# Stepwise design of an antibody Fv against a LuxR-related regulator

The target is a LuxR C-terminal-related transcriptional regulator from Hyphomicrobiales.

Target sequence (residues written without a prefix): MRHLRQMLRLAASGTSSREIAVVLGIARSTVQDNLQRAAAVGLNWPLPGDLTDDALESKLFARNGIKQGTRRRV

Starting Fv (heavy chain H: and light chain L:, each numbered sequentially): VH: EVQLVQSGAEVKKPGESLKISCKGSGYSFTQSLISWVRQMPGKGLEWMGFIFPGDSETNYAPSFQGQVTISADKSISTAYLQWSSLKASDTAMYYCARREASFTGKRSVSWGQGTLVTVSS VL: DIQMTQSPSSLSASVGDRVTITCRASQSVFDSLAWYQQKPGKAPKLLIYAADTLQSGVPSRFSGSGSGTDFTLTISSLQPEDFATYYCQQDGPLTYTFGQGTKVEIK

Predicted complex (target, then binder):
């Protein structure tokens, strides 16, 4: 999940999901899902200046964030 | 409608400084990526770099790193290309190009009309 | 840095001909590849992005194919307005690179 901000930056510059997946070392389907979530919640680059990485993760995964948030709550 | 209007043609001497501009309208300037592209007389296109005006982050082509400065002023929706000391080899047409900084994968690119820069003794 | 090499540098063709232009990247650019058309005295025009996606408003006689290092632009039936210079561009994660261009001239 640390790569969400970097993923969005790369996508904003026009980098394909295939290339992002290789650069970040994650599945292409994960990249595609995360970009779709970002678009669905109305995010654009640049992200709001006060949006932390934890807040970004929560915004993309609000319902799934309860399940995914078990490792960290800060 | 998206418009990019560039500053007018320039005739300069070697060693002079120069800052040319690209003013946008009809789109969100801060949700954009603005590129500068050089075309020397009779030659192909060369990508120089881009800026995200929303956070002022820049990326340069290796051959242009340290040779020019790309910047933006959000308050007037304007991107800039700047030289501290022009060379005769900087004689070229310079284009700005805008694309939306979005995550959809859909692409829309708008181009300025070009700024001719002539550097001669 | 990534180099993009186009072939041919120029070609002569007649109206109605099928024209093929190739572009080779020095390393994989996946499908991060665009094609542009430029006419004298004009700014470039985007034709194709993501290797094979036709830009809105571009005639269907234009098509793109390829991935990785080898890419092709095809004009299925050349029209008088298609005489121009064509550029490929990789638009990867950090920097962009244009090919050197292919000039398409009337025979």
């Amino acid at each position: 999940m640390r790569h969400l901000r970097q993923m969005l930056r790369l996508a904003a510059s026009g980098t394909s999901s295939r290339e992002i997946a290789v650069v970040l070392g994650i599945a292409r389907s994960t990249v595609q899902d995360n970009l779709q979530r970002a678009a669905a919640v109305g995010l654009n680059w640049p992200l709001p200046g006060d949006l932390t990485d934890d807040a970004l993760e929560s915004k993309l995964f609000a319902r799934n964030g309860i399940k995914q948030g078990t490792r960290r709550r800060v | 409608e998206v418009q990019l209007v560039q500053s007018g043609a320039e005739v300069k001497k070697p060693g002079e400084s120069l800052k040319i501009s690209c003013k946008g309208s009809g789109y969100s300037f801060t949700q954009s990526l603005i590129s500068w592209v050089r075309q020397m007389p009779g030659k192909g296109l060369e990508w120089m770099g881009f800026i995200f005006p929303g956070d002022s982050e820049t990326n340069y082509a290796p051959s242009f790193q340290g040779q020019v400065t790309i910047s933006a002023d959000k308050s007037i929706s304007t991107a800039y290309l700047q030289w501290s000391s022009l060379k005769a080899s900087d004689t070229a047409m310079y284009y700005c190009a805008r694309r939306e900084a979005s995550f959809t994968g859909k692409r829309s690119v708008s181009w300025g009309q070009g700024t001719l820069v002539t550097v001669s003794s | 840095d990534i180099q993009m090499t186009q072939s041919p540098s120029s070609l002569s063709a007649s109206v109605g001909d099928r024209v093929t232009i190739t572009c080779r990247a020095s390393q994989s650019v996946f499908d991060s590849l665009a094609w542009y058309q430029q006419k004298p005295g004009k700014a470039p025009k985007l034709l194709i992005y993501a290797a094979d996606t036709l830009q809105s408003g571009v005639p269907s006689r234009f098509s793109g194919s390829g991935s990785g290092t080898d890419f092709t632009l095809t004009i299925s039936s050349l029209q008088p307005e298609d005489f121009a210079t064509y550029y490929c561009q990789q638009d990867g994660p950090l920097t962009y690179t244009f090919g050197q261009g292919t000039k398409v001239e009337i025979k």

Nothing here was measured: all structures and effects on binding come from computational prediction.

## Step 1

What happens on changing L:aspartate 31 to glutamate and L:tyrosine 96 to histidine?

Prediction: The pair is harmless but brings no gain, so the starting design remains the reference, the best design so far. In it, L:Asp31 hydrogen-bonds to target Ser16, and L:Tyr96 to the backbone of target Ser13. Glutamate keeps the charge and histidine keeps a polar ring, which may explain the tolerance, although neither can be placed reliably.

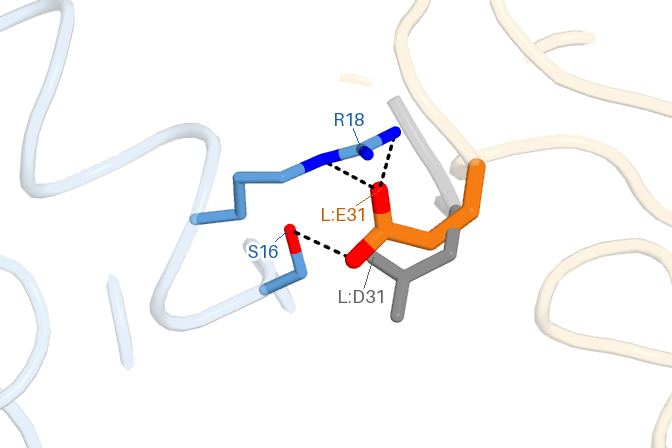
L:aspartate 31 to glutamate near Ser16 and Arg18, with the old side chain gray, the new one orange and target residues blue. Only one of the repeated predictions is pictured each time, with dashes for its possible hydrogen bonds; the text counts only contacts that most of the models share.

## Step 2

How does the design respond to H:glycine 54 to alanine, H:aspartate 55 to valine and L:aspartate 31 to alanine?

Prediction: The modelled interaction gets weaker, and the reference stays. H:Gly54 only grazes target Pro46, while H:Asp55 hydrogen-bonds to Trp45 and L:Asp31 to Ser16. Nonpolar side chains cannot make those bonds, a plausible cost, but the variant's pose is uncertain and no single substitution can be blamed.

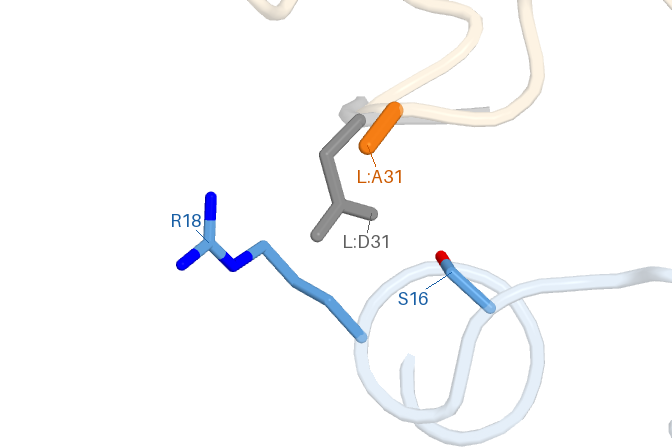
L:aspartate 31 to alanine beside target Ser16 and Arg18.

## Step 3

What follows from H:phenylalanine 103 to leucine with L:serine 32 to alanine?

Prediction: The effect is negative, and both are dropped. H:Phe103 in CDR-H3 nestles among target Leu8, Ala38, Leu43, Asn44 and Trp45, a largely hydrophobic patch. L:Ser32 hydrogen-bonds to Glu19 and the Ser16 backbone. The new arrangement is unresolved, but leucine may fill the patch less well, and alanine lacks the bonding hydroxyl.

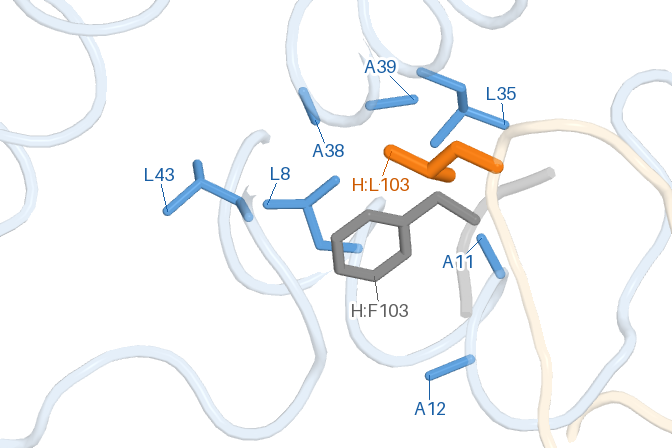
H:phenylalanine 103 to leucine, overlaid on the reference pose among target Leu8, Ala38 and Leu43.

## Step 4

What does L:proline 93 to phenylalanine do by itself?

Prediction: It is harmful, so proline stays. In CDR-L3, L:Pro93 rests against target Thr15 and Glu19. Phenylalanine has no dependable modelled position, and one possibility is that its ring is too bulky for this spot.

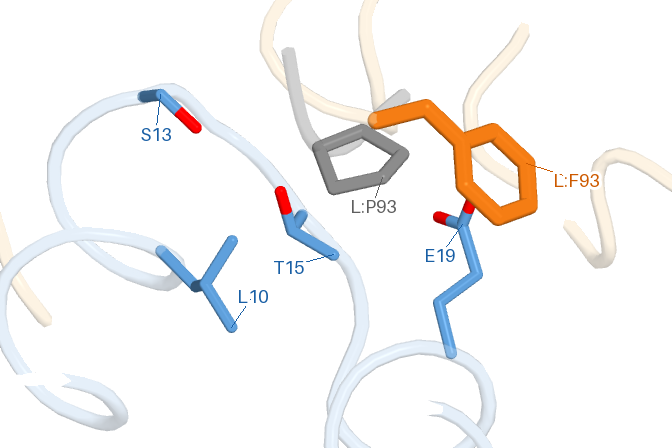
L:proline 93 to phenylalanine near target Leu10, Ser13, Thr15 and Glu19.

## Step 5

What about H:alanine 101 to phenylalanine?

Prediction: The modelled interaction weakens, and the reference is unchanged. H:Ala101 forms a backbone-to-backbone hydrogen bond with target Trp45. Such a bond needs a close approach, which a large ring might disturb in this version of CDR-H3, though the variant's geometry is too uncertain to tell.

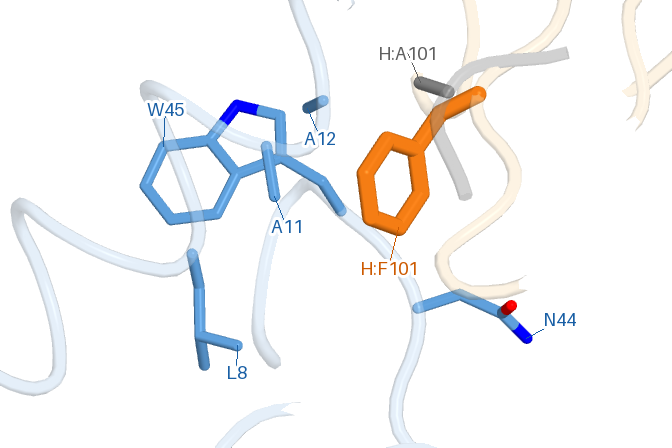
H:alanine 101 to phenylalanine near target Ala12, Asn44 and Trp45.

## Step 6

How do L:valine 29 to histidine and L:aspartate 91 to asparagine fare together?

Prediction: The effect is positive, and this becomes the reference. L:Val29 only brushed target Glu19, whereas L:His29 lies against Val22, taking over from L:Phe30. L:Asn91, like the aspartate, lightly touches Gly14 and Thr15, and its other faint contact moves from Ser13 to Glu19. Removing a negative charge near Glu19 may help, but the substitutions are not tested separately.

Elsewhere, H:Asp55 meets Pro46, H:Phe103 meets Ala12, and H:Arg99 hydrogen-bonds to the Ala12 backbone. H:Ala101 loses its backbone bond to Trp45.

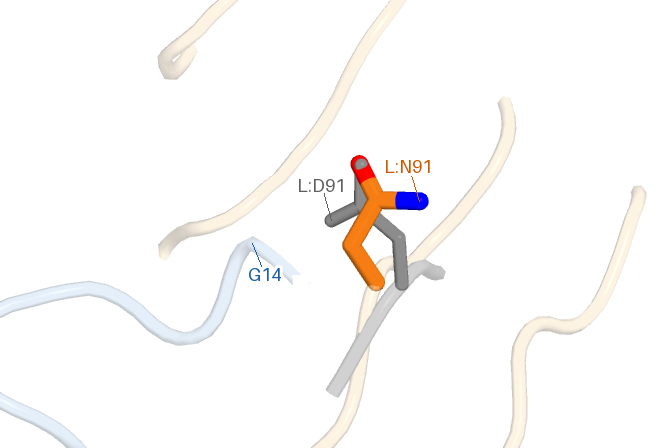
L:aspartate 91 to asparagine beside target Gly14.

## Step 7

On this reference, what is the effect of H:alanine 101 to phenylalanine?

Prediction: It is harmful again and is not kept. H:Ala101 now only skims target Ala12 and Trp45, so breaking its earlier backbone bond cannot be the whole explanation. The ring has no settled placement, and the surrounding loop may not accommodate it.

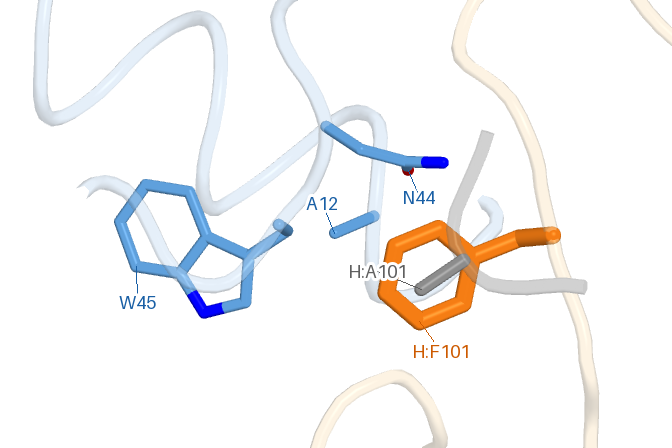
H:alanine 101 to phenylalanine with target Ala12, Asn44 and Trp45.

## Step 8

What comes of L:phenylalanine 30 to leucine plus L:aspartate 31 to glutamate?

Prediction: The effect is neutral, and the reference stands. Leucine retains only a trace of L:Phe30's contact with target Glu19. L:Glu31 gives up the hydrogen bond to Ser16 but keeps the salt bridge with Arg18, and it avoids aspartate's closeness to the similarly charged Glu19. These changes may offset one another.

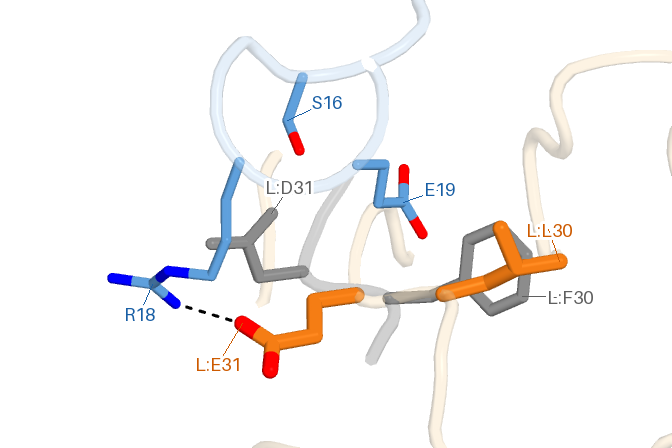
L:aspartate 31 to glutamate and L:phenylalanine 30 to leucine near target Ser16, Arg18 and Glu19.

## Step 9

How does H:threonine 30 to serine affect the design?

Prediction: The modelled interaction is about as strong as before, and threonine stays. Either residue sits at the fringe of target Trp45 and Pro46, so the methyl group seems dispensable. H:Arg99's bond to Ala12 and L:Asp31's packing against Arg18 disappear without evident cost.

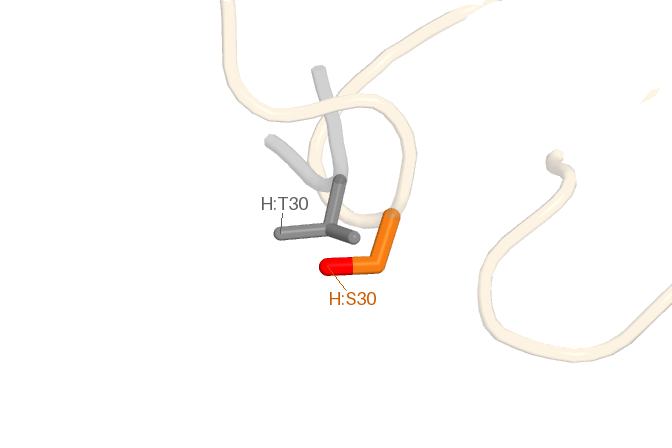
H:threonine 30 to serine, with no target residue near enough to draw.

## Step 10

What does the charge reversal H:glutamate 100 to lysine bring?

Prediction: It is helpful and joins the reference. Both residues make only glancing contact with target Ala12. Elsewhere, H:Thr104 gains contact with Gln36, while hydrogen bonds from L:Ser32 to Gly14 and from L:Gly92 to Thr15 are lost. These contacts do not clearly explain the gain.

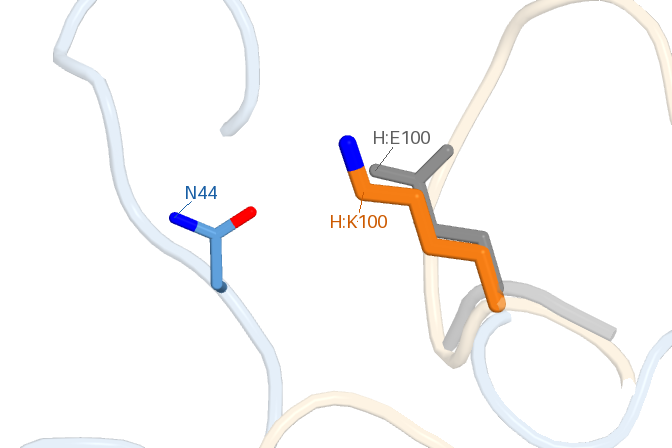
H:glutamate 100 to lysine near target Asn44.

## Step 11

What results from combining H:alanine 101 to phenylalanine, H:threonine 104 to leucine and L:proline 93 to asparagine?

Prediction: The effect is strongly negative, and the set is discarded. In the reference, H:Ala101 grazes target Ala12 and Trp45, H:Thr104 leans on Leu35 and Gln36, and the L:Pro93 backbone hydrogen-bonds to Arg9. No reliable pose emerges for the variant. The ring may still fit poorly, and losing proline may loosen CDR-L3.

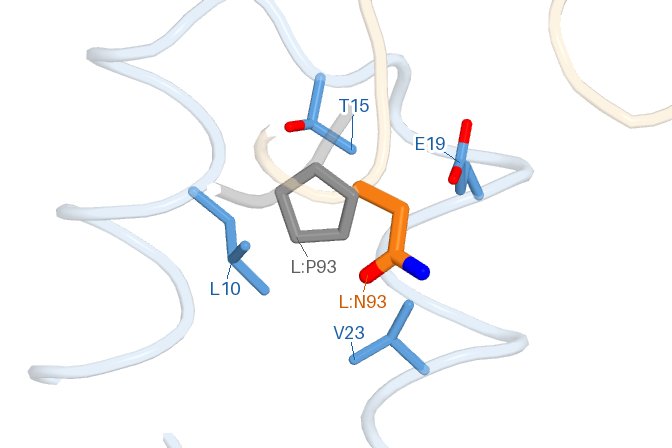
L:proline 93 to asparagine near target Leu10, Thr15, Glu19 and Val23.

## Step 12

What results from combining H:arginine 99 to methionine, H:alanine 101 to phenylalanine and H:threonine 104 to leucine?

Prediction: The modelled interaction gets much stronger, and all three enter the reference. H:Met99 gives up arginine's bond to the target Ala12 backbone and makes no lasting contact. H:Phe101 now spreads over Ala12, Ser13 and Gly14, small residues that leave room for a flat ring. H:Leu104 sits against Gln36 and Ala39, where threonine met Leu35 and Gln36.

Nearby, H:Lys100 gains a hydrogen bond to Asn44, and H:Phe103 trades Trp45 for Ala39. L:Ser32 bonds to the Gly14 backbone in place of Glu19.

Every earlier variant with H:Phe101 retained H:Arg99, so replacing the arginine may let the loop seat the ring. This remains an inference, since step 11 also altered L:Pro93.

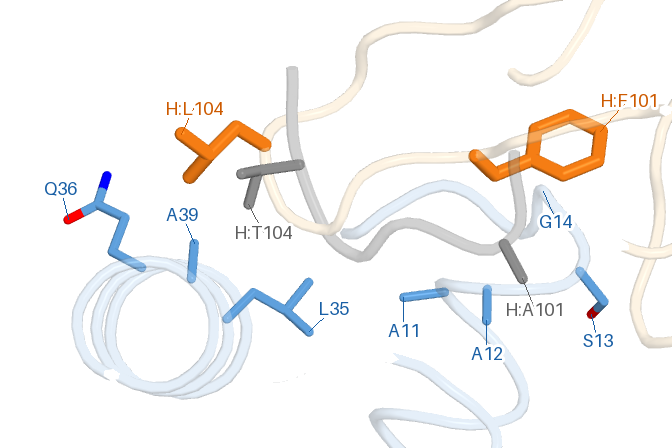
H:threonine 104 to leucine and H:alanine 101 to phenylalanine with target Ala12, Ser13, Gly14, Gln36 and Ala39.

## Step 13

How do H:phenylalanine 52 to arginine, L:phenylalanine 30 to tyrosine and L:leucine 94 to tyrosine play out?

Prediction: Together they are very harmful, and none is kept. H:Phe52 covered target Ala12, Ser13 and Trp45. Arginine reaches Trp45 and Pro46 but brings its positive charge close to Arg9. L:Tyr30 meets Thr15 instead of skimming Glu19, and L:Tyr94 firms up a faint Arg9 contact and hydrogen-bonds to Gln6.

The pose shifts, taking H:Leu33 and H:Phe50 off Ser13 and H:Gln31 off Asn44. Repulsion and lost packing probably outweigh the new contacts.

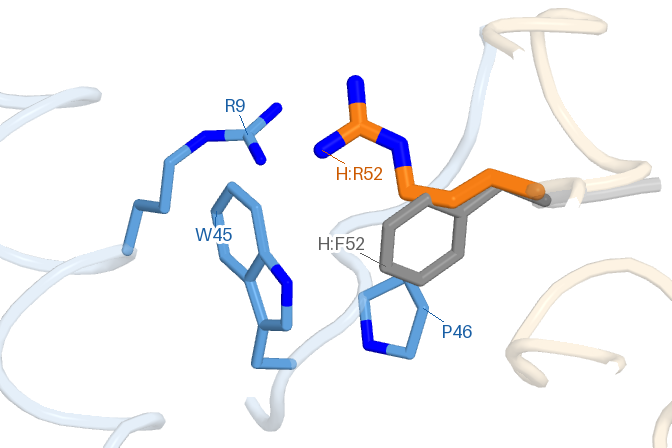
H:phenylalanine 52 to arginine near target Arg9, Trp45 and Pro46, with the old binder overlaid on the new pose.

## Step 14

What happens with H:leucine 33 to valine and L:proline 93 to histidine?

Prediction: The modelled interaction gets weaker, so the reference holds. The shorter valine hardly reaches target Ser13, and H:Phe50 and H:Phe52 lose that residue too. L:His93 replaces proline's packing against Glu19 with a backbone hydrogen bond, and H:Asp55 exchanges Pro46 contact for a bond to Trp45. Uncovering Ser13 is a likely cost.

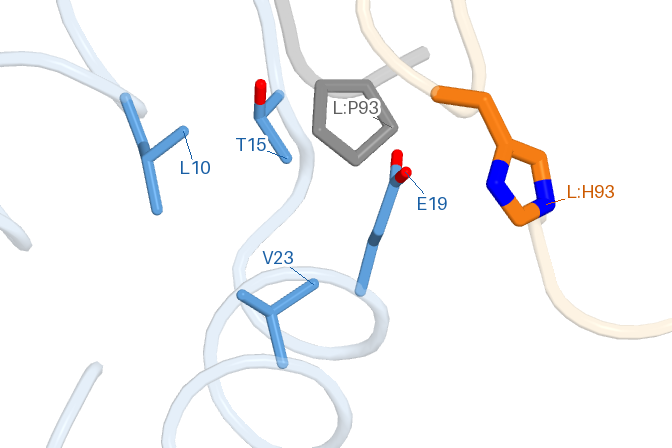
L:proline 93 to histidine near target Leu10, Thr15, Glu19 and Val23.

## Step 15

What is the effect of H:phenylalanine 103 to serine, H:leucine 104 to phenylalanine and L:aspartate 31 to leucine?

Prediction: It is strongly negative, and the reference is retained. H:Phe103 occupies a pocket formed by target Leu8, Ala11, Leu35, Ala38, Ala39, Leu43 and Asn44, which a small polar serine is unlikely to fill. A ring replacing H:Leu104 might crowd Gln36 and Ala39, and leucine cannot reproduce L:Asp31's bonds to Ser16 and Arg18. With the pose undetermined, these possible causes cannot be separated.

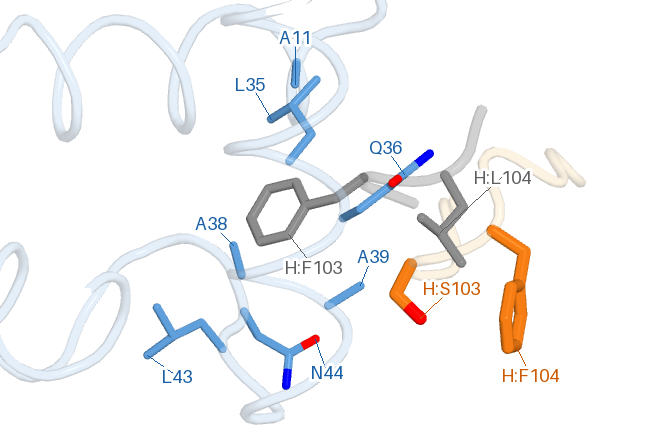
H:phenylalanine 103 to serine and H:leucine 104 to phenylalanine, overlaid on the reference pose near target Leu35, Gln36, Ala39 and Leu43.

## Step 16

How does the design take H:phenylalanine 52 to asparagine with H:phenylalanine 101 to leucine?

Prediction: The modelled interaction gets much weaker, and both rings stay. Each lies against target Ala12 and Ser13, with H:Phe52 extending to Trp45 and H:Phe101 to Gly14. The replacements cannot be positioned with confidence, but presumably cover less of this surface.

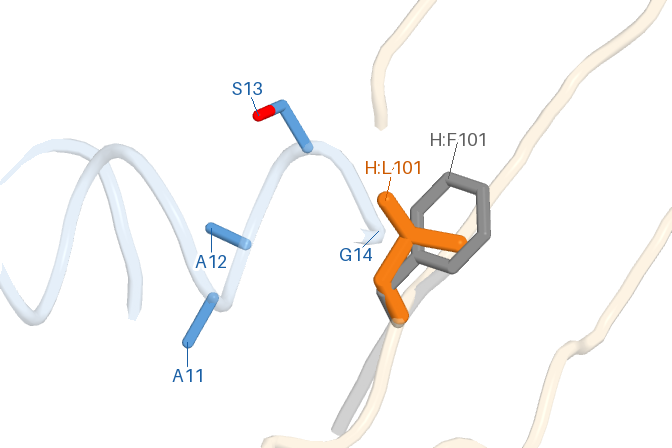
H:phenylalanine 101 to leucine, overlaid on the reference pose by target Ala11, Ala12, Ser13 and Gly14.

## Step 17

What follows from H:phenylalanine 101 to alanine, L:asparagine 91 to aspartate and L:proline 93 to isoleucine?

Prediction: The combination is harmful and is set aside. H:Ala101 keeps target Ala12 but loses Ser13 and Gly14. L:Asp91 only brushes Gly14, where asparagine fitted closely, and L:Ser32 loses its bond there. L:Ile93 adds Val23 to the Glu19 contact, and H:Arg107 bonds to the Gly14 backbone, but such gains apparently do not make up for the thinner packing.

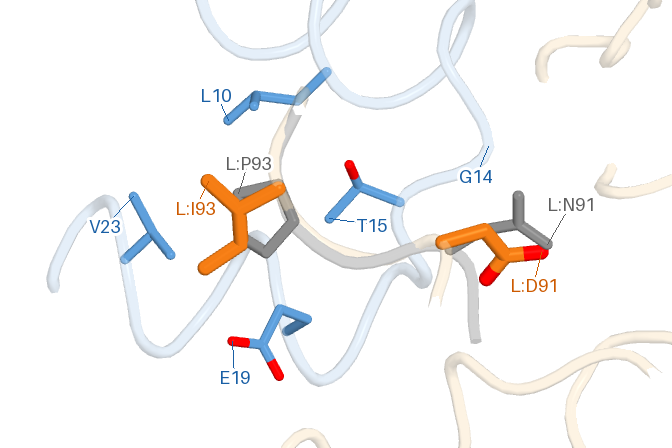
L:proline 93 to isoleucine and L:asparagine 91 to aspartate near target Gly14, Thr15, Glu19 and Val23.

## Step 18

What do H:leucine 104 to threonine and L:aspartate 31 to glycine do together?

Prediction: The effect is strongly negative, and neither is adopted. Threonine offers less nonpolar surface to target Gln36 and Ala39, and glycine has no side chain to bond with Ser16 or pair with Arg18. Either loss could matter, and the variant's structure is too uncertain to decide.

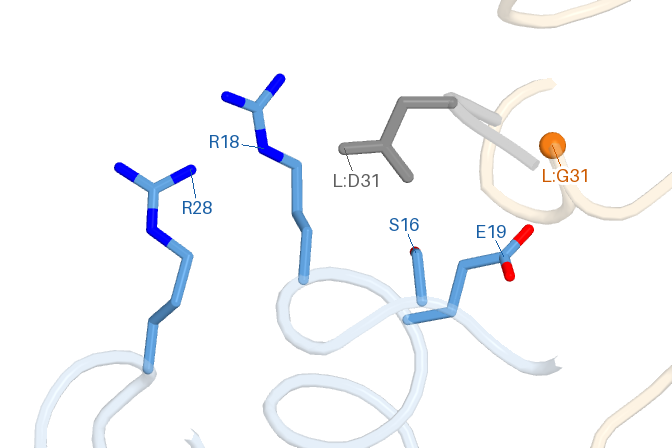
L:aspartate 31 to glycine near target Ser16, Arg18, Glu19 and Arg28.

## What this target wants from a binder

The best design comes from step 12 and is predicted to interact much more strongly than the start. It carries L:His29 and L:Asn91 from step 6, H:Lys100 from step 10, and H:Met99, H:Phe101 and H:Leu104 from step 12.

Final sequence: VH: EVQLVQSGAEVKKPGESLKISCKGSGYSFTQSLISWVRQMPGKGLEWMGFIFPGDSETNYAPSFQGQVTISADKSISTAYLQWSSLKASDTAMYYCARMKFSFLGKRSVSWGQGTLVTVSS VL: DIQMTQSPSSLSASVGDRVTITCRASQSHFDSLAWYQQKPGKAPKLLIYAADTLQSGVPSRFSGSGSGTDFTLTISSLQPEDFATYYCQQNGPLTYTFGQGTKVEIK

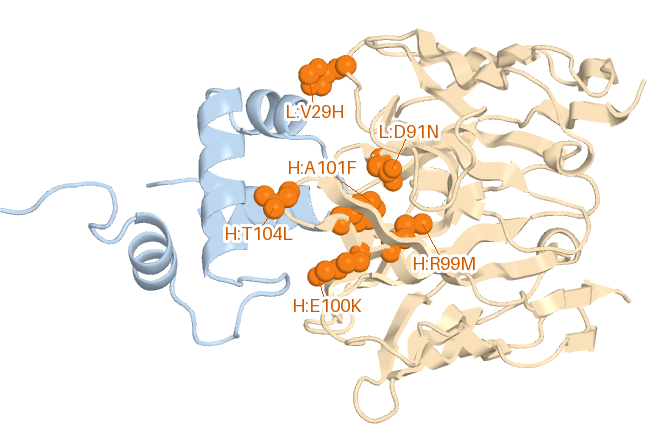
The final complex, with the target pale blue, the binder pale orange and side chains that differ from the start as orange spheres.

The predictions favor nonpolar, largely aromatic cover over target Ala12, Ser13 and Gly14, supplied by H:Leu33, H:Phe50, H:Phe52, H:Phe101 and L:Tyr96. They also favor H:Phe103 in the pocket around Leu8, Ala38 and Leu43, with H:Leu104 alongside. H:Phe101 appears in an improved design only with H:Met99 and H:Leu104, so these are best treated as a set.

Around that core, the models favor matched polar partners: an acidic residue at L:31 for target Arg18, H:Glu57 and H:Asn59 for Arg9, H:Lys100 for Asn44, and L:Ser32 for the backbone of Gly14 and Ser16. L:His29 and L:Pro93 rest against Glu19, and neutral L:Asn91 against Gly14.

The predictions argue against shrinking the core side chains, putting positive charge beside Arg9, removing the acid at L:31 or replacing L:Pro93 with a bulky ring. Most of these warnings come from combined substitutions, so each position's share remains uncertain.